Q: How does a small protein grip a site where greasy side chains sit among lysines and arginines, many of them on loops? That is the problem this bacterial arsenite methyltransferase poses for a 68-residue minibinder.

Target: MRKEKRPYVCPTELAGSLDNILRKAVHNPRKILEPYIRKNMTVLDLGCGPGYFTTELARLVGAEGRIIGVDLQQGMLEKTIRKIRGTYLEQRVKIHKCQEDKIGVPEKVDFVLLFWMIHEVPDQQRLFRELKSILNPDGRIWIIEPKIHVRKRSFNNMITLCELSGFEIIDRPKVCLSRTVLLSIRNK

Starting binder: DLNFEDLSDEEDLEDLARILRKMRAAGFPKNREARIDALAYALGAIGPLSPSEQEAADRLFDRIERRL

Structure prediction before any mutation:
């Protein structure tokens, strides 16, 4: 799906706790997710990394909901597992390692979160076809991309590709310093 | 190249000002260059800024600071 080679710390930045404060100041998972995630959903967290959004997704979907956390990197998935193991959320989260060119999730899902990962995908058209095949008919996809890395024209080109793949725009919710689009399957 | 100029509308500037206030409250009083690097990292930058990116970030920081 995507390769993760991102350095987490600029050489001039402070370690650990300041980084965590900055991350939550930029993207608070509860504030971002709560308006869109409903109890009992099956949610695909595509490019879940170390599980920053995964744990809040698991809280929001409740005991009858499920989260599928997907990442290309086993090391990231192990961090996510460690975060949820032994907590009341553990039974709600399934971890799945994808391949570079295939998600490989056999379940249908109600919601797909793609947070800051699409710009790293080499074949977006193939990705959107696979997502359409696993999305329930009333399901939604939320794509969020960093403004600093993704110019408006590039984001609009991606939206055009989504529309050609059979999706339609529902909304463009605001997320701090990001370009976003919320999509559903087009009904015609 | 990183697109600091795309962070220019009123909502972006308000978000950036809020972030900078939280940095200051957390005791991040280092020099301007360190603050720019920390903000760029929080925005998703990977690695050091090029000279042209540094100039763009400086201009953005001036705009943010006027809102504090």
């Amino acid at each position: 799906m995507r390769k993760e080679k991102r350095p987490y710390v600029c050489p001039t930045e402070l370690a650990g706790s300041l980084d965590n404060i900055l991350r939550k100041a930029v993207h608070n998972p509860r504030k971002i997710l709560e308006p869109y995630i409903r109890k009992n959903m099956t949610v695909l967290d595509l490019g879940c990394g170390p599980g920053y959004f995964t744990t809040e997704l698991a809280r929001l979907v409740g005991a009858e909901g499920r989260i599928i956390g997907v990442d290309l990197q086993q090391g990231m998935l192990e961090k996510t597992i460690r975060k949820i193991r032994g907590t009341y959320l553990e039974q709600r989260v399934k971890i799945h390692k994808c391949q570079e060119d295939k998600i490989g999730v056999p379940e249908k899902v109600d919601f797909v979160l793609l947070f800051w990962m699409i710009h790293e995908v080499p074949d977006q058209q193939r990705l959107f076809r696979e997502l359409k095949s696993i999305l329930n008919p009333d399901g939604r996809i939320w794509i969020i991309e960093p403004k600093i890395h993704v110019r408006k024209r590039s984001f609009n080109n991606m939206i055009t590709l989504c529309e050609l793949s059979g999706f339609e725009i529902i909304d463009r919710p605001k997320v701090c310093l990001s370009r976003t689009v919320l999509l559903s399957i087009r009904n015609k | 190249d990183l697109n600091f100029e795309d962070l220019s509308d009123e909502e972006d500037l308000e978000d950036l000002a809020r972030i900078l206030r939280k940095m200051r409250a957390a005791g991040f009083p280092k020099n301007r260059e360190a603050r720019i690097d920390a903000l760029a990292y929080a925005l998703g930058a990977i690695g050091p800024l090029s000279p042209s990116e540094q100039e763009a970030a400086d201009r953005l920081f001036d705009r943010i600071e006027r809102r504090l």

A: It has to cover nonpolar surface without leaving buried charges or backbone groups unpaired. All structures and outcomes here are computed predictions, untested by experiment. Each mutant is compared with the parent, the best design so far.

Q: What's the binding verdict on D9→L + Y41→L?

A: Unfavorable: weaker predicted binding. Loop residue D9 gives up its salt bridge to target K147. In helix 2, Y41 lies against target Y8 and hydrogen-bonds to target D19, whereas leucine, shorter and without a hydroxyl, finds no lasting contact. Either loss could be responsible.

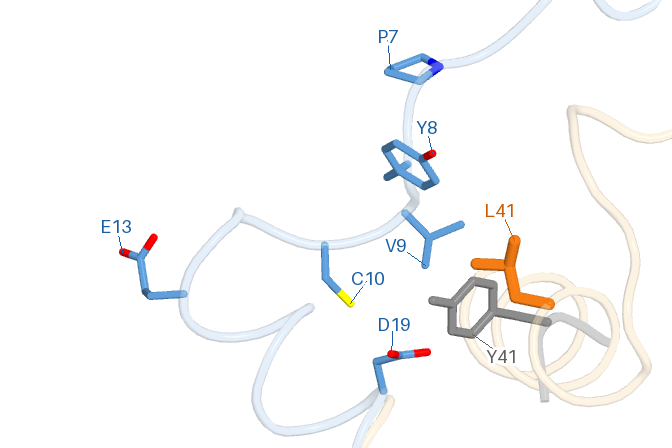
Y41→L near target Y8, V9 and D19, with the old side chain gray, the new one orange and target residues blue. Here and below, any dashes link polar atoms that lie close in one sampled model; a bond that most other predictions lack is treated as absent in the text.

Q: Is L2→E + Y41→W predicted to bind more strongly?

A: No, it appears to bind more weakly. Glutamate in the opening loop loses leucine's packing against target I148 and H149. Tryptophan still reaches target Y8 and D19, adding V9, but lacks the hydrogen bond. The binder also shifts, and its N3 lets go of target I148.

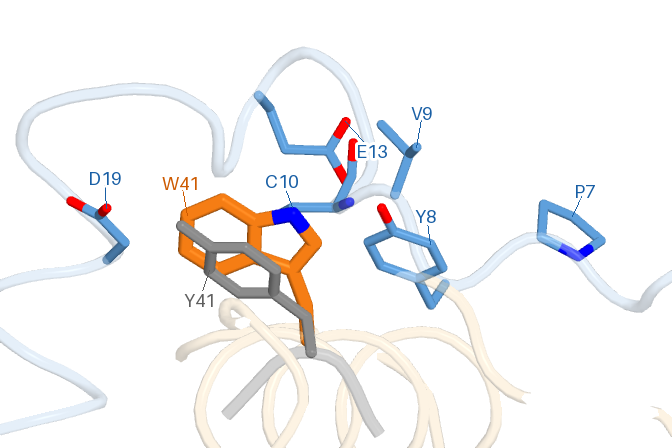
Y41→W beside target Y8, V9 and D19.

Q: Is D15→F + L16→R enhancing, neutral or detrimental for affinity?

A: Strongly detrimental, as modelled. In the parent's helix 1, D15 pairs with target K174, and both positions touch target L177. The mutant cannot be placed reliably, so its contacts are unknown. Removing an acid and putting a positive charge on a nonpolar contact may both hurt.

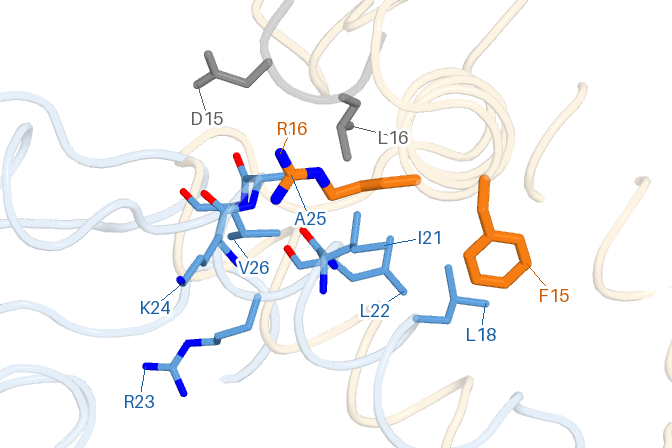
D15→F + L16→R laid onto the parent's pose, near target L22, A25 and V26.

Q: What's the verdict on N3→W + D6→F?

A: Unfavorable: binding is expected to weaken. In the opening loop, N3 hydrogen-bonds to the target's I148 backbone and R151, while D6 pairs with target R179. The aromatic replacements rest against target I148 and R151 respectively, apparently a poor trade for those polar bonds.

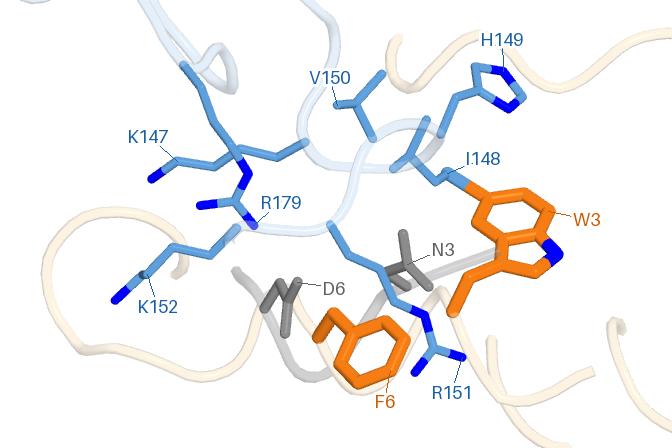
N3→W + D6→F with target I148, R151 and R179.

Q: Is E11→F + D15→E predicted to bind more tightly?

A: No, it appears to bind far more weakly. On helix 1, F11 keeps contact with target K174 and adds C176. E15 retains its charge yet loses the salt bridge to target K174, suggesting that side-chain length matters, though the swaps cannot be separated.

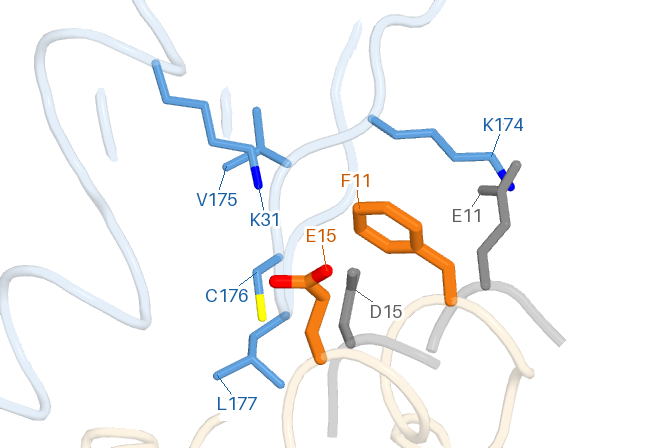
E11→F + D15→E near target K174, C176 and L177.

Q: How would you classify the effect of L7→F + A42→I on affinity?

A: Enhancing, by prediction, and this mutant becomes the parent. Loop residue F7 keeps leucine's contacts with target K147 and L177 and also reaches I148, so the ring may fill that patch better. Position 42 in helix 2 only grazes the target before and after. Binder E11 gains a salt bridge to target K174.

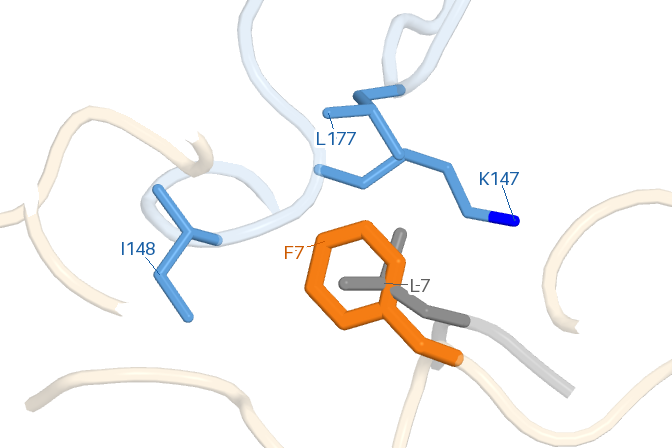
L7→F among target K147, I148 and L177.

Q: What's the binding verdict on A40→V + I46→S?

A: Favorable: stronger predicted binding, so both swaps carry forward. Loop position 46 exchanges packing against target K5 for a hydrogen bond to the backbone of target P7, which plausibly suits a small hydroxyl group. Binder Y41 adds a backbone hydrogen bond to target Y8. Position 40 in helix 2 has no stable contact either way.

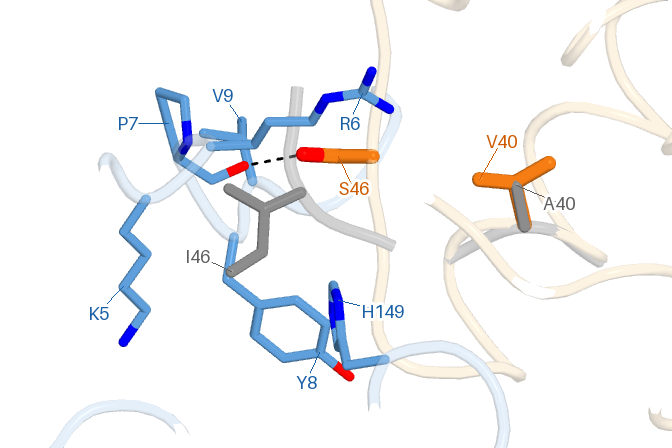
A40→V + I46→S near target K5, P7 and Y8.

Q: Is N3→D + L49→I predicted to bind more strongly?

A: No, it appears to bind much more weakly. D3 gains a salt bridge to target R151 and keeps its main-chain bond, but loses the side-chain hydrogen bonds to the target backbone at K147 and I148. A likely reason is that aspartate lacks asparagine's amide donor. Loop position 49 stays at the fringe of the interface.

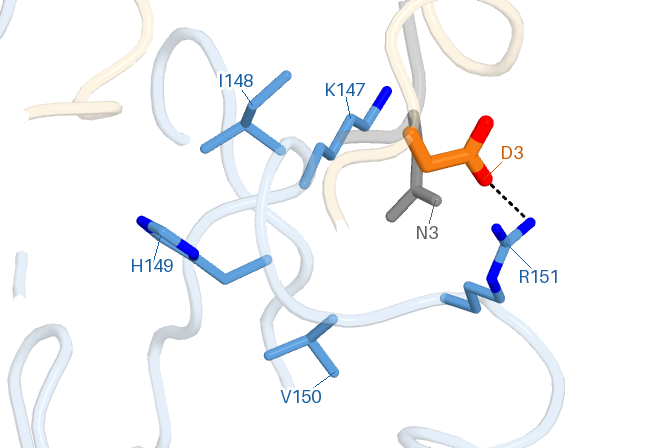
N3→D beside target K147, I148 and R151.

Q: Is K22→V + I64→V enhancing, neutral or detrimental?

A: Enhancing for computed affinity, making this the new parent. V22 in helix 1 touches target A25 just as lysine does, and position 64 in helix 3 makes no sustained contact. Elsewhere, binder D37 meets target P11, and S46 bonds to the backbone of target V9. The swapped residues' own contacts don't explain the gain.

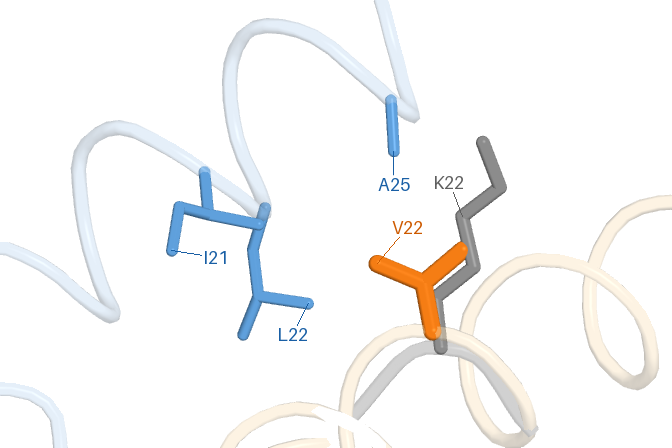
K22→V near target I21, L22 and A25.

Q: What's the verdict on L2→F + R18→I?

A: Unfavorable: weaker modelled binding. F2 stays on target I148 but trades target R6 for H149. In helix 1, I18 lies against target A25 and V26, but cannot make arginine's hydrogen bond to the A25 backbone. Binder M23 also leaves target L22, and the new packing seemingly fails to compensate.

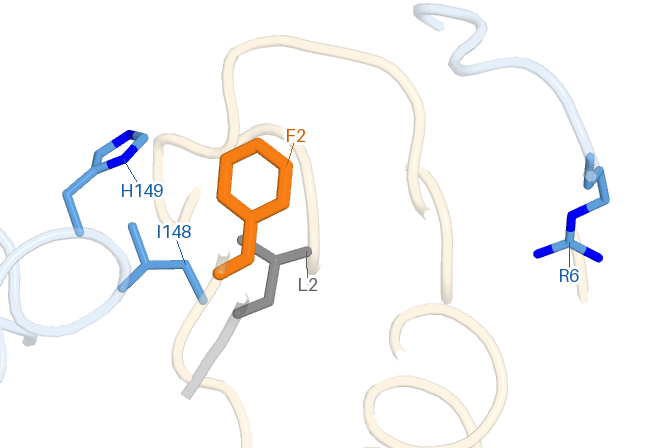
L2→F with target R6, I148 and H149.

Q: Is F4→Y + L43→D expected to bind more tightly?

A: No, predicted binding is far weaker. Loop residue Y4 preserves phenylalanine's contact with target I148. L43 in helix 2 spans target I148 and L177, while aspartate reaches only I148. Stripping water from a charge in that nonpolar patch is the likelier cost.

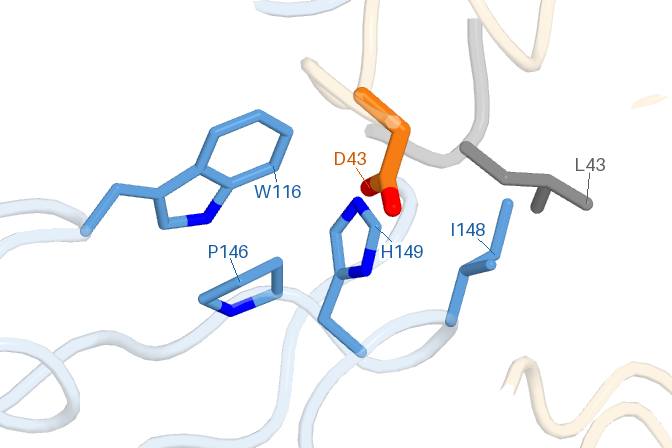
L43→D near target W116, I148 and H149, with the parent laid onto the mutant's pose.

Q: How would you classify G44→A + A45→T?

A: Strongly detrimental to predicted affinity. In the loop after helix 2, A44 keeps the backbone hydrogen bond to target H149, and position 45 still only brushes the target. However, helix 2 loses contacts with target P11, E13 and L14. The loop may need glycine's flexibility or less bulk, but the local contacts don't settle it.

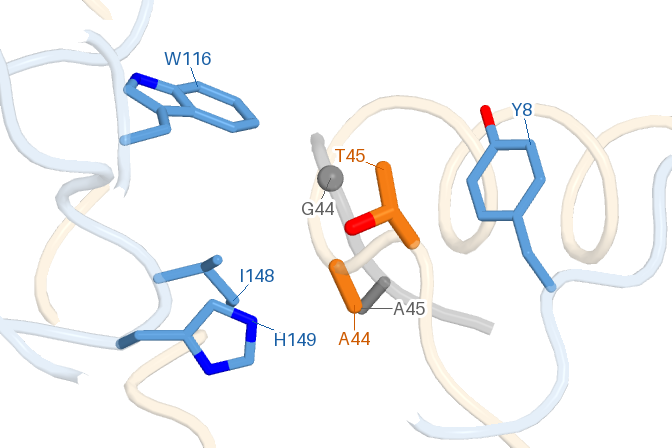
G44→A + A45→T near target Y8, I148 and H149.

Q: What's the binding verdict on N3→E + D15→W?

A: Very unfavorable: much weaker computed binding. E3 loses asparagine's whole hydrogen-bond network and only skims target R151. W15 touches target A25 and C176 but has no charge to pair with K174. The binder shifts, perhaps because both polar anchors go together.

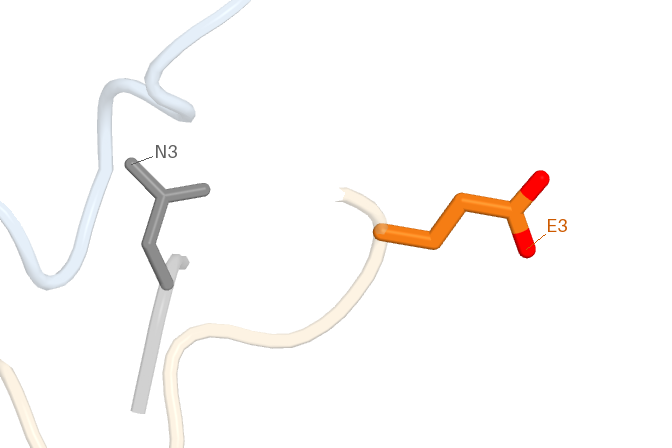
N3→E, with the parent laid onto the mutant's pose.

Q: Is E11→D + P29→N predicted to bind more strongly?

A: No, it appears comparable, and the parent stays. The shorter D11 touches target K174 without a salt bridge, and loop residue N29 loses proline's contact with target E13. Binder F28 and K30 pick up contacts with that glutamate, which may offset the losses.

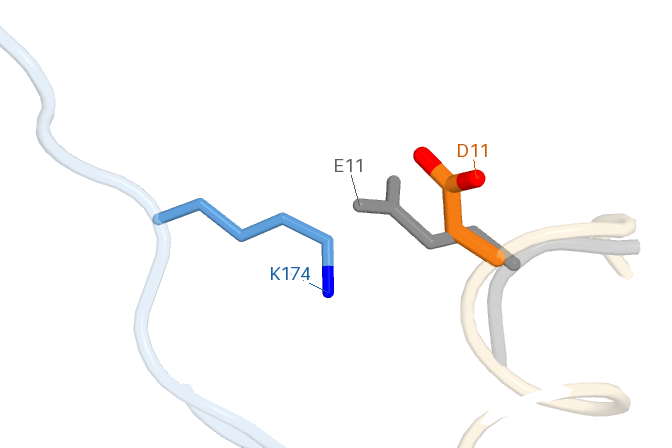
E11→D beside target K174.

Q: Is F7→L + A45→V enhancing, neutral or detrimental?

A: Detrimental to modelled affinity. L7 keeps target K147 and I148 but loses L177. V45 gains contact with target I148, while binder D6 and Y41 lose backbone hydrogen bonds. This fits a preference for the larger ring at position 7, though bulk at 45 could also contribute.

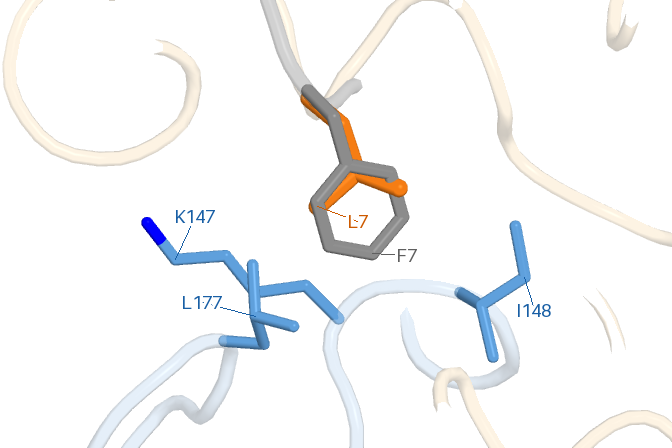
F7→L among target K147, I148 and L177.

Q: Which design comes out best overall?

A: The one carrying L7→F + K22→V + A40→V + A42→I + I46→S + I64→V. It is predicted to bind far better than the starting binder, with a confidently modelled interface.

Final binder: DLNFEDFSDEEDLEDLARILRVMRAAGFPKNREARIDALVYILGASGPLSPSEQEAADRLFDRVERRL

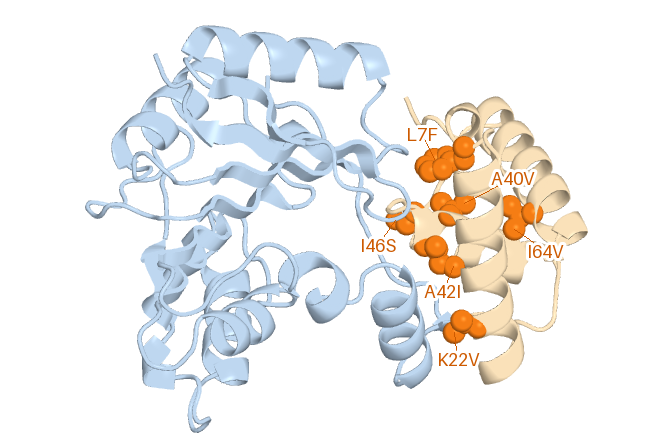
The final complex, with the target pale blue, the binder pale orange and side chains that differ from the start as orange spheres.

Q: What does this target want from a binder?

A: The predictions favor nonpolar cover over target I148 and L177, supplied by binder L2, F4, F7, L16 and L43. Around it they favor well-fitted polar groups: asparagine at 3 for the target backbone at K147 and I148, aspartate at 15 for target K174, and aspartate at 6 for target R179. Tyrosine at 41 and serine at 46 hold the target's loop around Y8, with the tyrosine also bonding to target D19.

Because the swaps come in pairs, these individual roles are inferences. On that basis, the predictions favor keeping binder positions 44 and 45 small, avoiding charge at 2, 16 and 43, and not trading hydrogen bonds or salt bridges for bulk. Even close substitutes, such as aspartate at 3 or glutamate at 15, appear best avoided.